# Nanobody design against a phage tail protein

The target was a phage tail protein, possibly a single domain of it, and the binder was a 117-residue nanobody (VHH).

Target sequence: MMIAFYDNQPAKLEAVGNGSYVYRFNIQKVEKPATVEPSELASDDEAPVQEQWKCEEATVWAPLSSNKITETVITEKWDNNREQKLVNEFNAANLGMIGGAKSSEEAKAKIEAYKAYLSERATLKAQVDADCLEYGIL

Starting nanobody: DVQLVESGGGVVQPGGSLRLSCVASGYPFSDLLLGWYRQAPGKEREKVAHINSEGNTEYADSAKGRFTISRDESKNTVYLQMNSLRPEDTAAYYCRALHIPTVKIYWGQGTLVTVSS

The site was largely hydrophobic. It combined the target's C-terminal end, where a helix ending at Y135 ran into the short tail G136, I137 and L138, with a strand surface that included L13, A15 and Y21. The nanobody's CDR1 and CDR2 met the tail, while CDR3 reached both regions, with binder R96 hydrogen-bonded to the backbone of target Y135 and binder V103 resting on target L13, A15, Y21 and Y135.

All structures and binding changes here were computed, and none was confirmed by measurement. Each candidate was built from the best design up to that point, called the working design. Nanobody residues are numbered sequentially along the chain, not by an antibody scheme, and all mutations were in the nanobody.

## 1. N52L

N52, in CDR2, lay against target L138. The prediction was that N52L made the nanobody a far looser binder than the working design.

No reliable bound structure emerged, and the mutation was dropped. Leucine might seem a natural partner for another leucine, but the asparagine's polar amide may have been needed to shape CDR2.

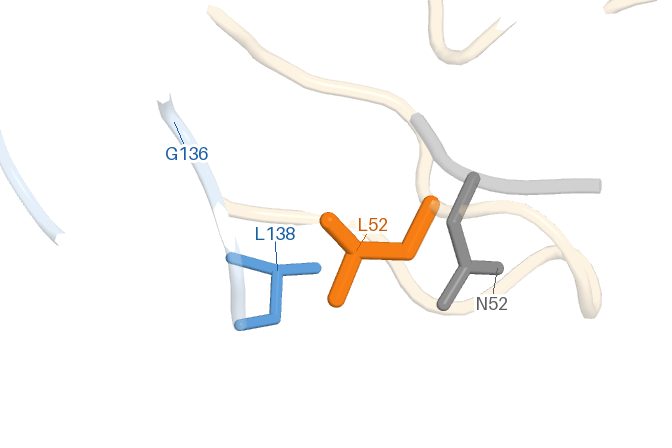
N52L overlaid on the earlier design's pose near target G136 and L138, with the old side chain gray, the new one orange and target residues blue. Throughout, dashed lines are the polar contacts of just the one model drawn; only those that persist from model to model count as bonds in the text.

## 2. L98A

L98, in CDR3, packed against target Y135 and I137. The L98A variant was predicted to be much the weaker binder.

Its position on the target was uncertain, and L98 stayed. Alanine keeps only a methyl group, so it probably could not cover the hydrophobic surface between the tyrosine and the isoleucine.

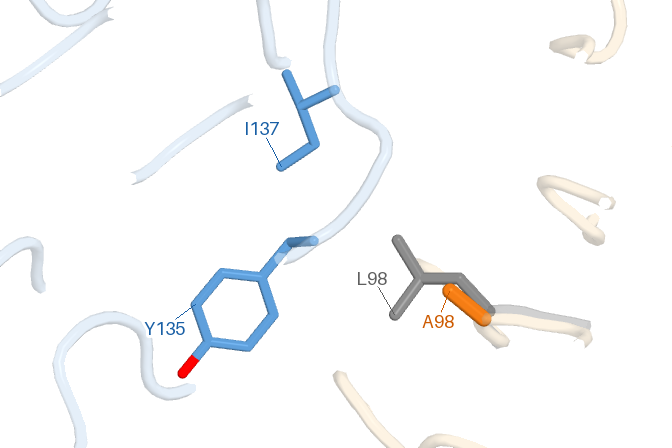
L98A beside target Y135 and I137.

## 3. L98I and I100N

This candidate altered two CDR3 residues: L98, which sat on target Y135 and I137, and I100, whose backbone hydrogen-bonded to target Y21. Put simply, the pair was expected to make the nanobody stick far less tightly.

The complex could not be modelled with confidence, and neither mutation was kept. Isoleucine branches closer to the backbone than leucine, and asparagine brought a polar group to a greasy area. Either could have been responsible.

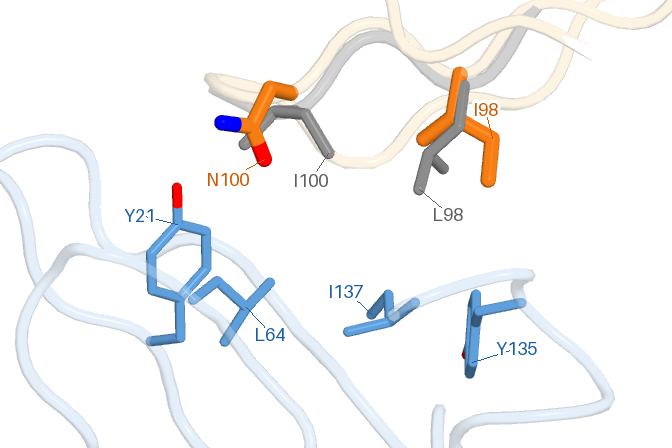
L98I and I100N overlaid on the earlier design's pose, with target Y21, L64, Y135 and I137.

## 4. P101I

P101, in CDR3, only grazed target A15 and Y21. With P101I introduced, the computed verdict was a large impairment of binding.

The variant found no dependable placement and was set aside. Such light contacts did not explain the loss. Proline restricts the backbone, so it may have held the loop in a shape that suited its neighbors I100 and V103.

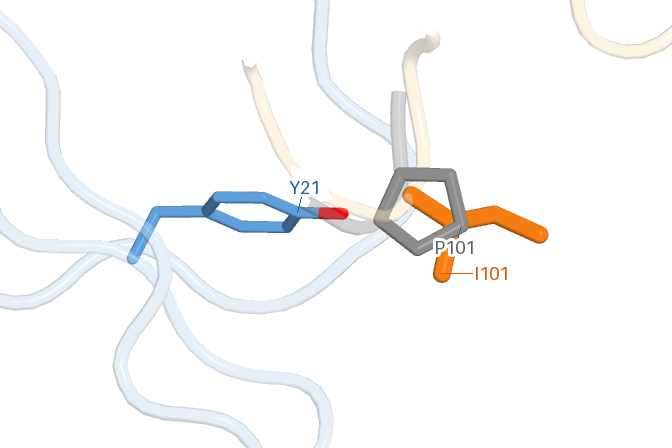
P101I near target Y21.

## 5. H50S

H50, in CDR2, rested on target G136. Modelling H50S suggested much poorer binding.

The bound arrangement was unresolved, and the working design stood. Glycine has no side chain, so the binder must supply the bulk for close contact there, and serine was probably too small.

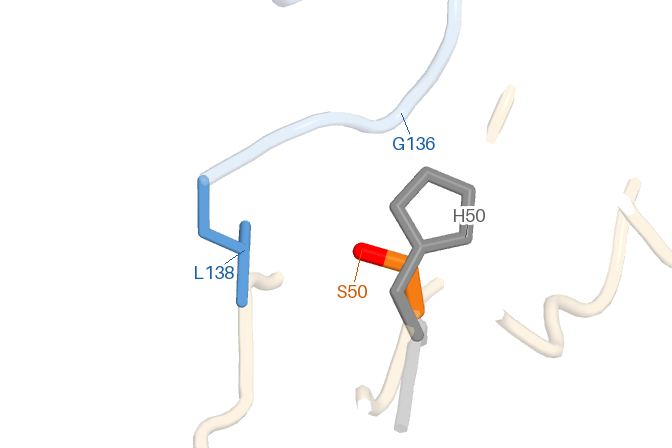
H50S beside target G136 and L138.

## 6. H50V and I105F

H50V replaced the histidine over target G136, and I105F enlarged a CDR3 residue that just brushed target Y135. Together they likely made the nanobody a far looser binder, according to the prediction.

No trustworthy complex was obtained, and both were discarded. Valine may have been too short to reach the tail, or phenylalanine too bulky beside Y135; the candidate did not separate these possibilities.

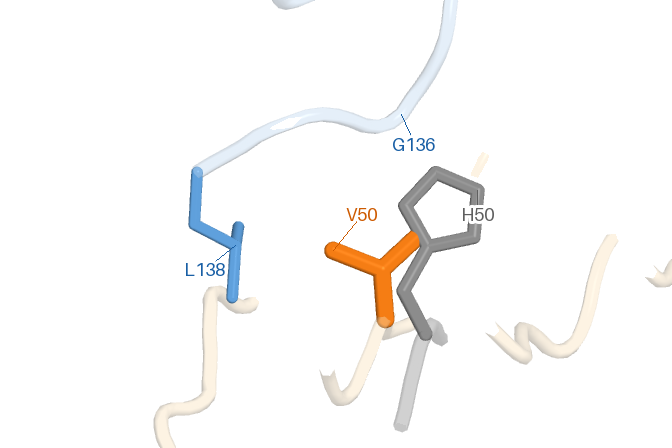
H50V beside target G136 and L138.

## 7. L98I and P101I

L98I changed the residue lying on target Y135 and I137, while P101I replaced the proline at the edge of target A15 and Y21. This variant was computed to be by far the weaker binder.

Its docking was uncertain, and it was not carried forward. P101I had caused a large predicted loss alone, so the result said little about L98I.

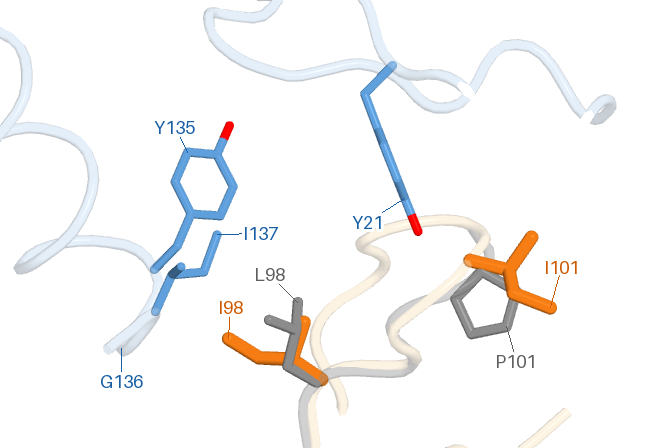
L98I and P101I overlaid on the earlier design's pose, with target Y21, Y135, G136 and I137.

## 8. L98V and I100Y

L98V shortened the side chain against target Y135 and I137, and I100Y put an aromatic ring on the residue whose backbone bonded to target Y21. In the model, these mutations made the nanobody hold the target much less tightly.

No convincing structure resulted, so both were left out. Lost reach at 98 would fit the L98A result, although crowding by the tyrosine was also possible.

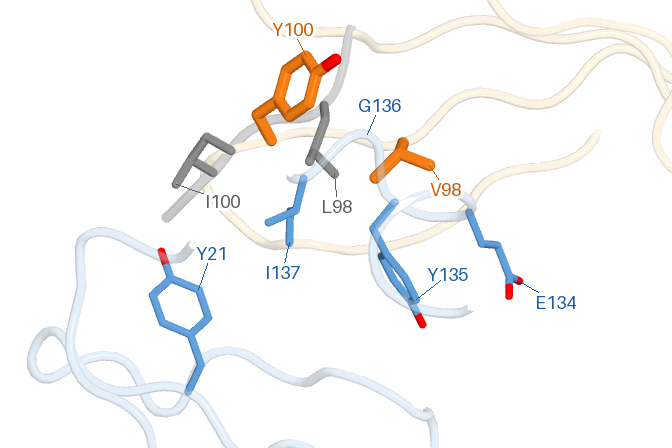
I100Y and L98V with target Y21, E134, Y135, G136 and I137.

## 9. H50I

H50I placed a branched hydrocarbon side chain where histidine had met target G136. The predicted verdict for binding was improvement, and this candidate became the working design.

I50 kept the contact with G136 and also reached target L138. Elsewhere, binder I100 now packed against target L64. Isoleucine probably suited the hydrophobic tail better than the polar histidine ring did, while supplying bulk that serine, and perhaps valine, had lacked.

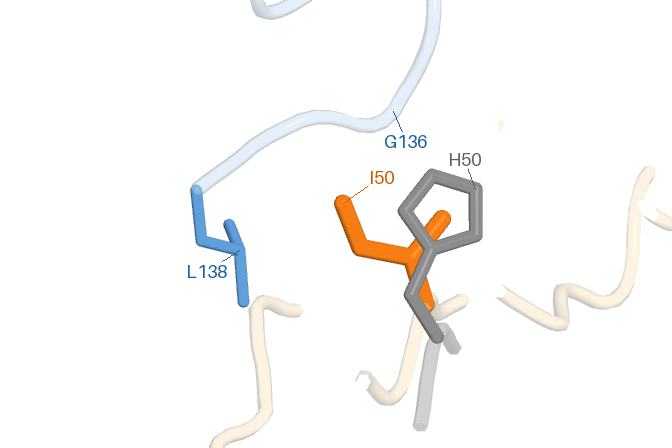
H50I beside target G136 and L138.

## 10. N56S

N56, in CDR2, made only glancing contact with target L138. The calculation for N56S suggested essentially unchanged binding, so N56 was retained.

S56 was just as peripheral. Binder E58, whose contact with L138 had become marginal in the working design, settled against it again without evident benefit. Exchanging small, neutral polar residues at this edge apparently mattered little.

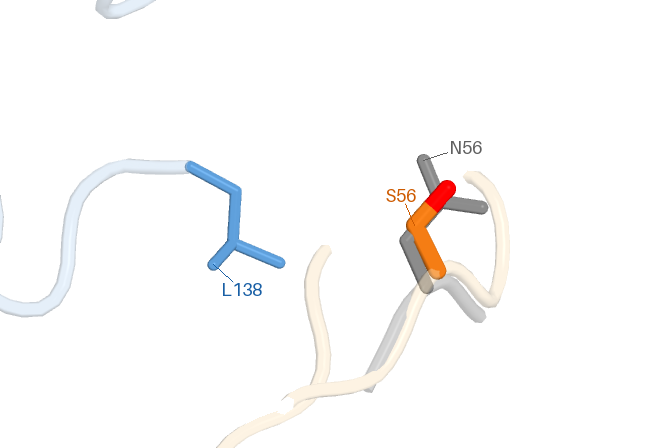
N56S near target L138.

## 11. I50V and E58P

I50 packed against target G136 and L138, while E58, also in CDR2, lightly touched L138. I50V with E58P was predicted to give a much looser binder.

The variant could not be placed reliably and was dropped. Valine may have left a gap against the tail, and proline, which lacks a backbone NH, may have disrupted the strand around 58. Neither effect was isolated.

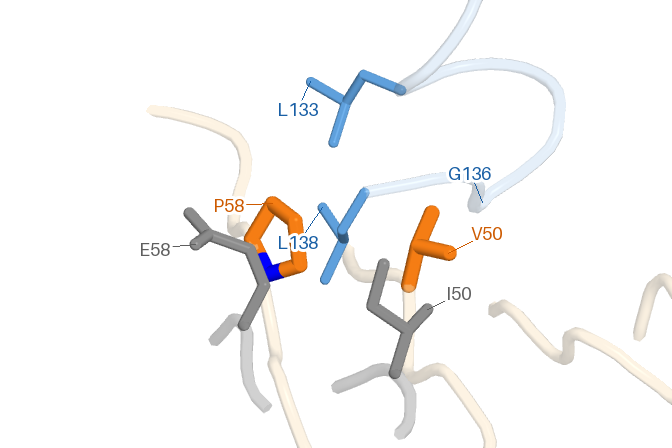
I50V and E58P with target L133, G136 and L138.

## 12. L33T and P101I

L33, in CDR1, leaned on target I137, and P101 skimmed target A15 and Y21. The variant carrying L33T and P101I was expected to bind far more weakly.

There was no dependable model of the complex, and neither mutation was adopted. Threonine offered I137 less hydrophobic surface, but P101I could have accounted for the whole loss.

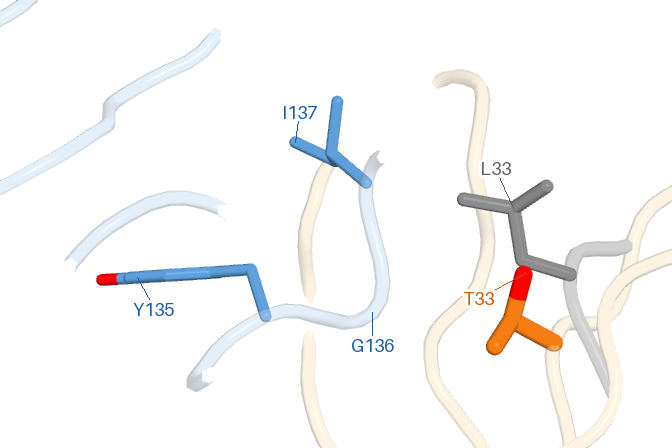
L33T with target Y135, G136 and I137.

## 13. I105K

I105, in CDR3, had no consistent contact with the target in the working design. I105K was predicted to make the nanobody stick far less tightly.

The binding geometry was left in doubt, and I105 stayed. Lost contacts could not explain this. Lysine may have put an unwelcome charge near target Y135 or binder R96, or removed hydrophobic support for CDR3.

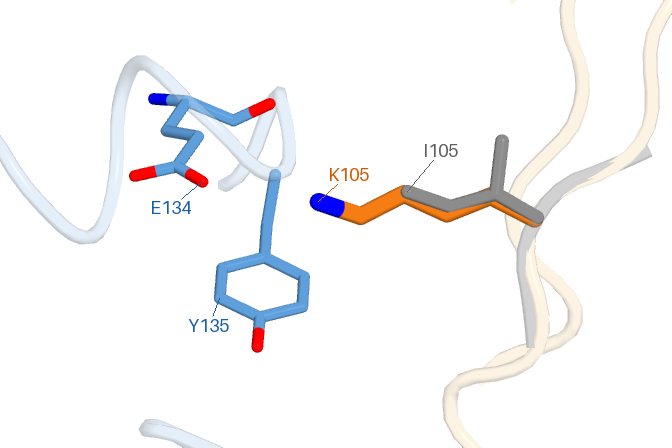
I105K overlaid on the earlier design's pose near target E134 and Y135.

## 14. N56D and T102P

Both original residues were peripheral, with N56 brushing target L138 and T102, in CDR3, brushing target A15. With N56D and T102P introduced, the computed verdict was severe impairment.

No credible bound structure appeared, and both were rejected. Aspartate may have been repelled by the carboxylate at L138, where the modelled chain ended, or a proline directly after P101 may have distorted CDR3.

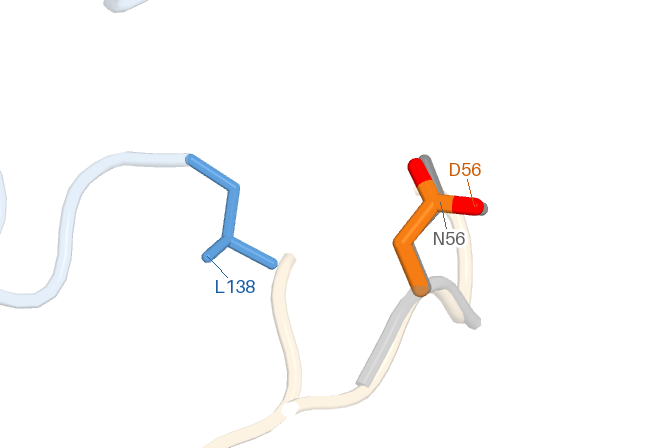
N56D overlaid on the earlier design's pose near target L138.

## 15. E58L and I100V

E58 was in slight contact with target L138, while I100 packed against target L64 and bonded through its backbone to Y21. Modelling E58L with I100V suggested better binding, and both entered the working design.

L58 packed against target L133 and L138, and V100 preserved both interactions of the isoleucine. Replacing a charge with hydrocarbon beside target leucines was a plausible source of the gain, but neither mutation was tried alone.

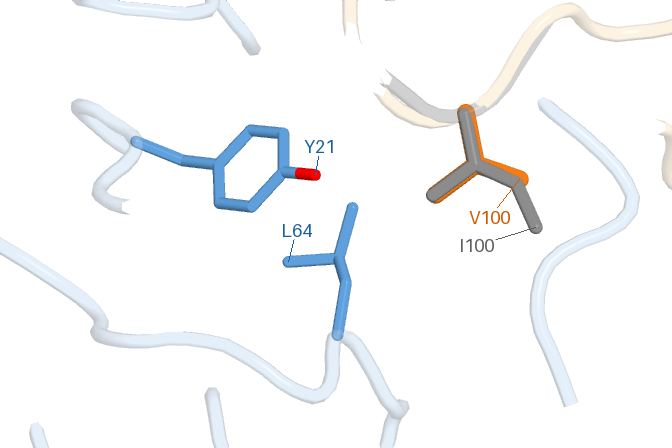
I100V beside target Y21 and L64.

## 16. L33F

L33 was the CDR1 residue resting on target I137. L33F likely made the nanobody a tighter binder, as modelled, and it was kept.

F33 met the same target residue, so no new partner explained the gain. Its larger, flat ring may have covered I137 more fully than leucine had.

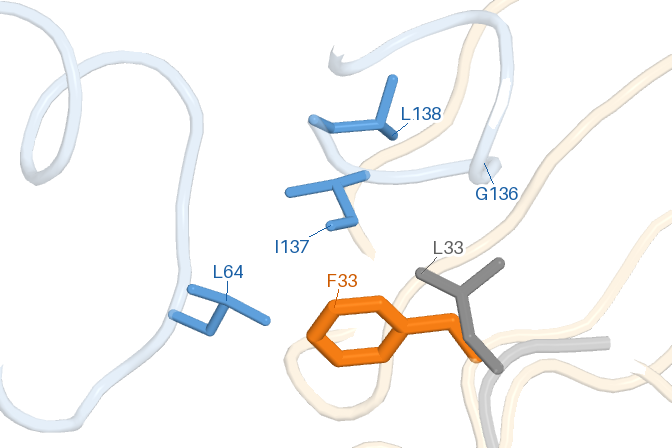
L33F with target L64, G136, I137 and L138.

## What the target wanted from a binder

The best design carried L33F, H50I, E58L and I100V. Its predicted binding was far better than that of the starting nanobody, and its interface was modelled with confidence.

Final nanobody: DVQLVESGGGVVQPGGSLRLSCVASGYPFSDLFLGWYRQAPGKEREKVAIINSEGNTLYADSAKGRFTISRDESKNTVYLQMNSLRPEDTAAYYCRALHVPTVKIYWGQGTLVTVSS

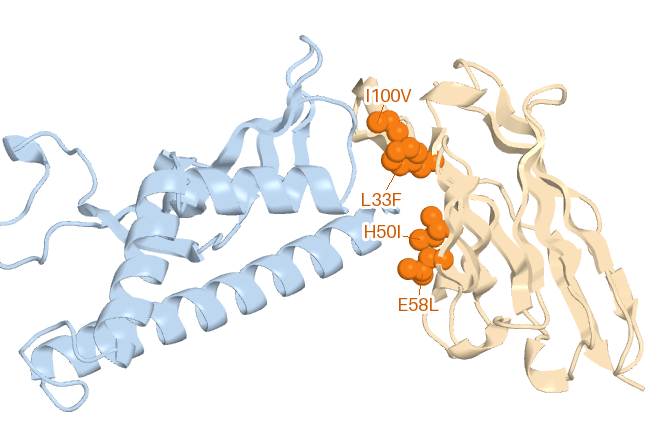
The final complex, with the target pale blue, the nanobody pale orange and the side chains that differ from the start shown as orange spheres.

The predictions favored substantial hydrophobic side chains around the target's tail. Binder F33 and L98 covered target I137, I50 lay on G136 and L138, and L58 also met L138, although its contact with L133 did not persist in the final model.

In CDR3, they favored a branched aliphatic residue at 100, with its side chain on target L64 and its backbone bonded to Y21. Binder I105 ended up against target Y135. Binder V103 bridged target L13, A15, Y21 and Y135, and R96 hydrogen-bonded to the backbone of E134 and Y135, though neither binder position was varied.

The predictions argued against serine at 50, alanine at 98 and lysine at 105. They also favored keeping N52 and P101, since a hydrophobic substitute at either brought a large loss. Valine at 50, new prolines, aspartate at 56, threonine at 33, phenylalanine at 105, isoleucine or valine at 98, and asparagine or tyrosine at 100 appeared only in poorly performing pairs, so the case against each was less certain.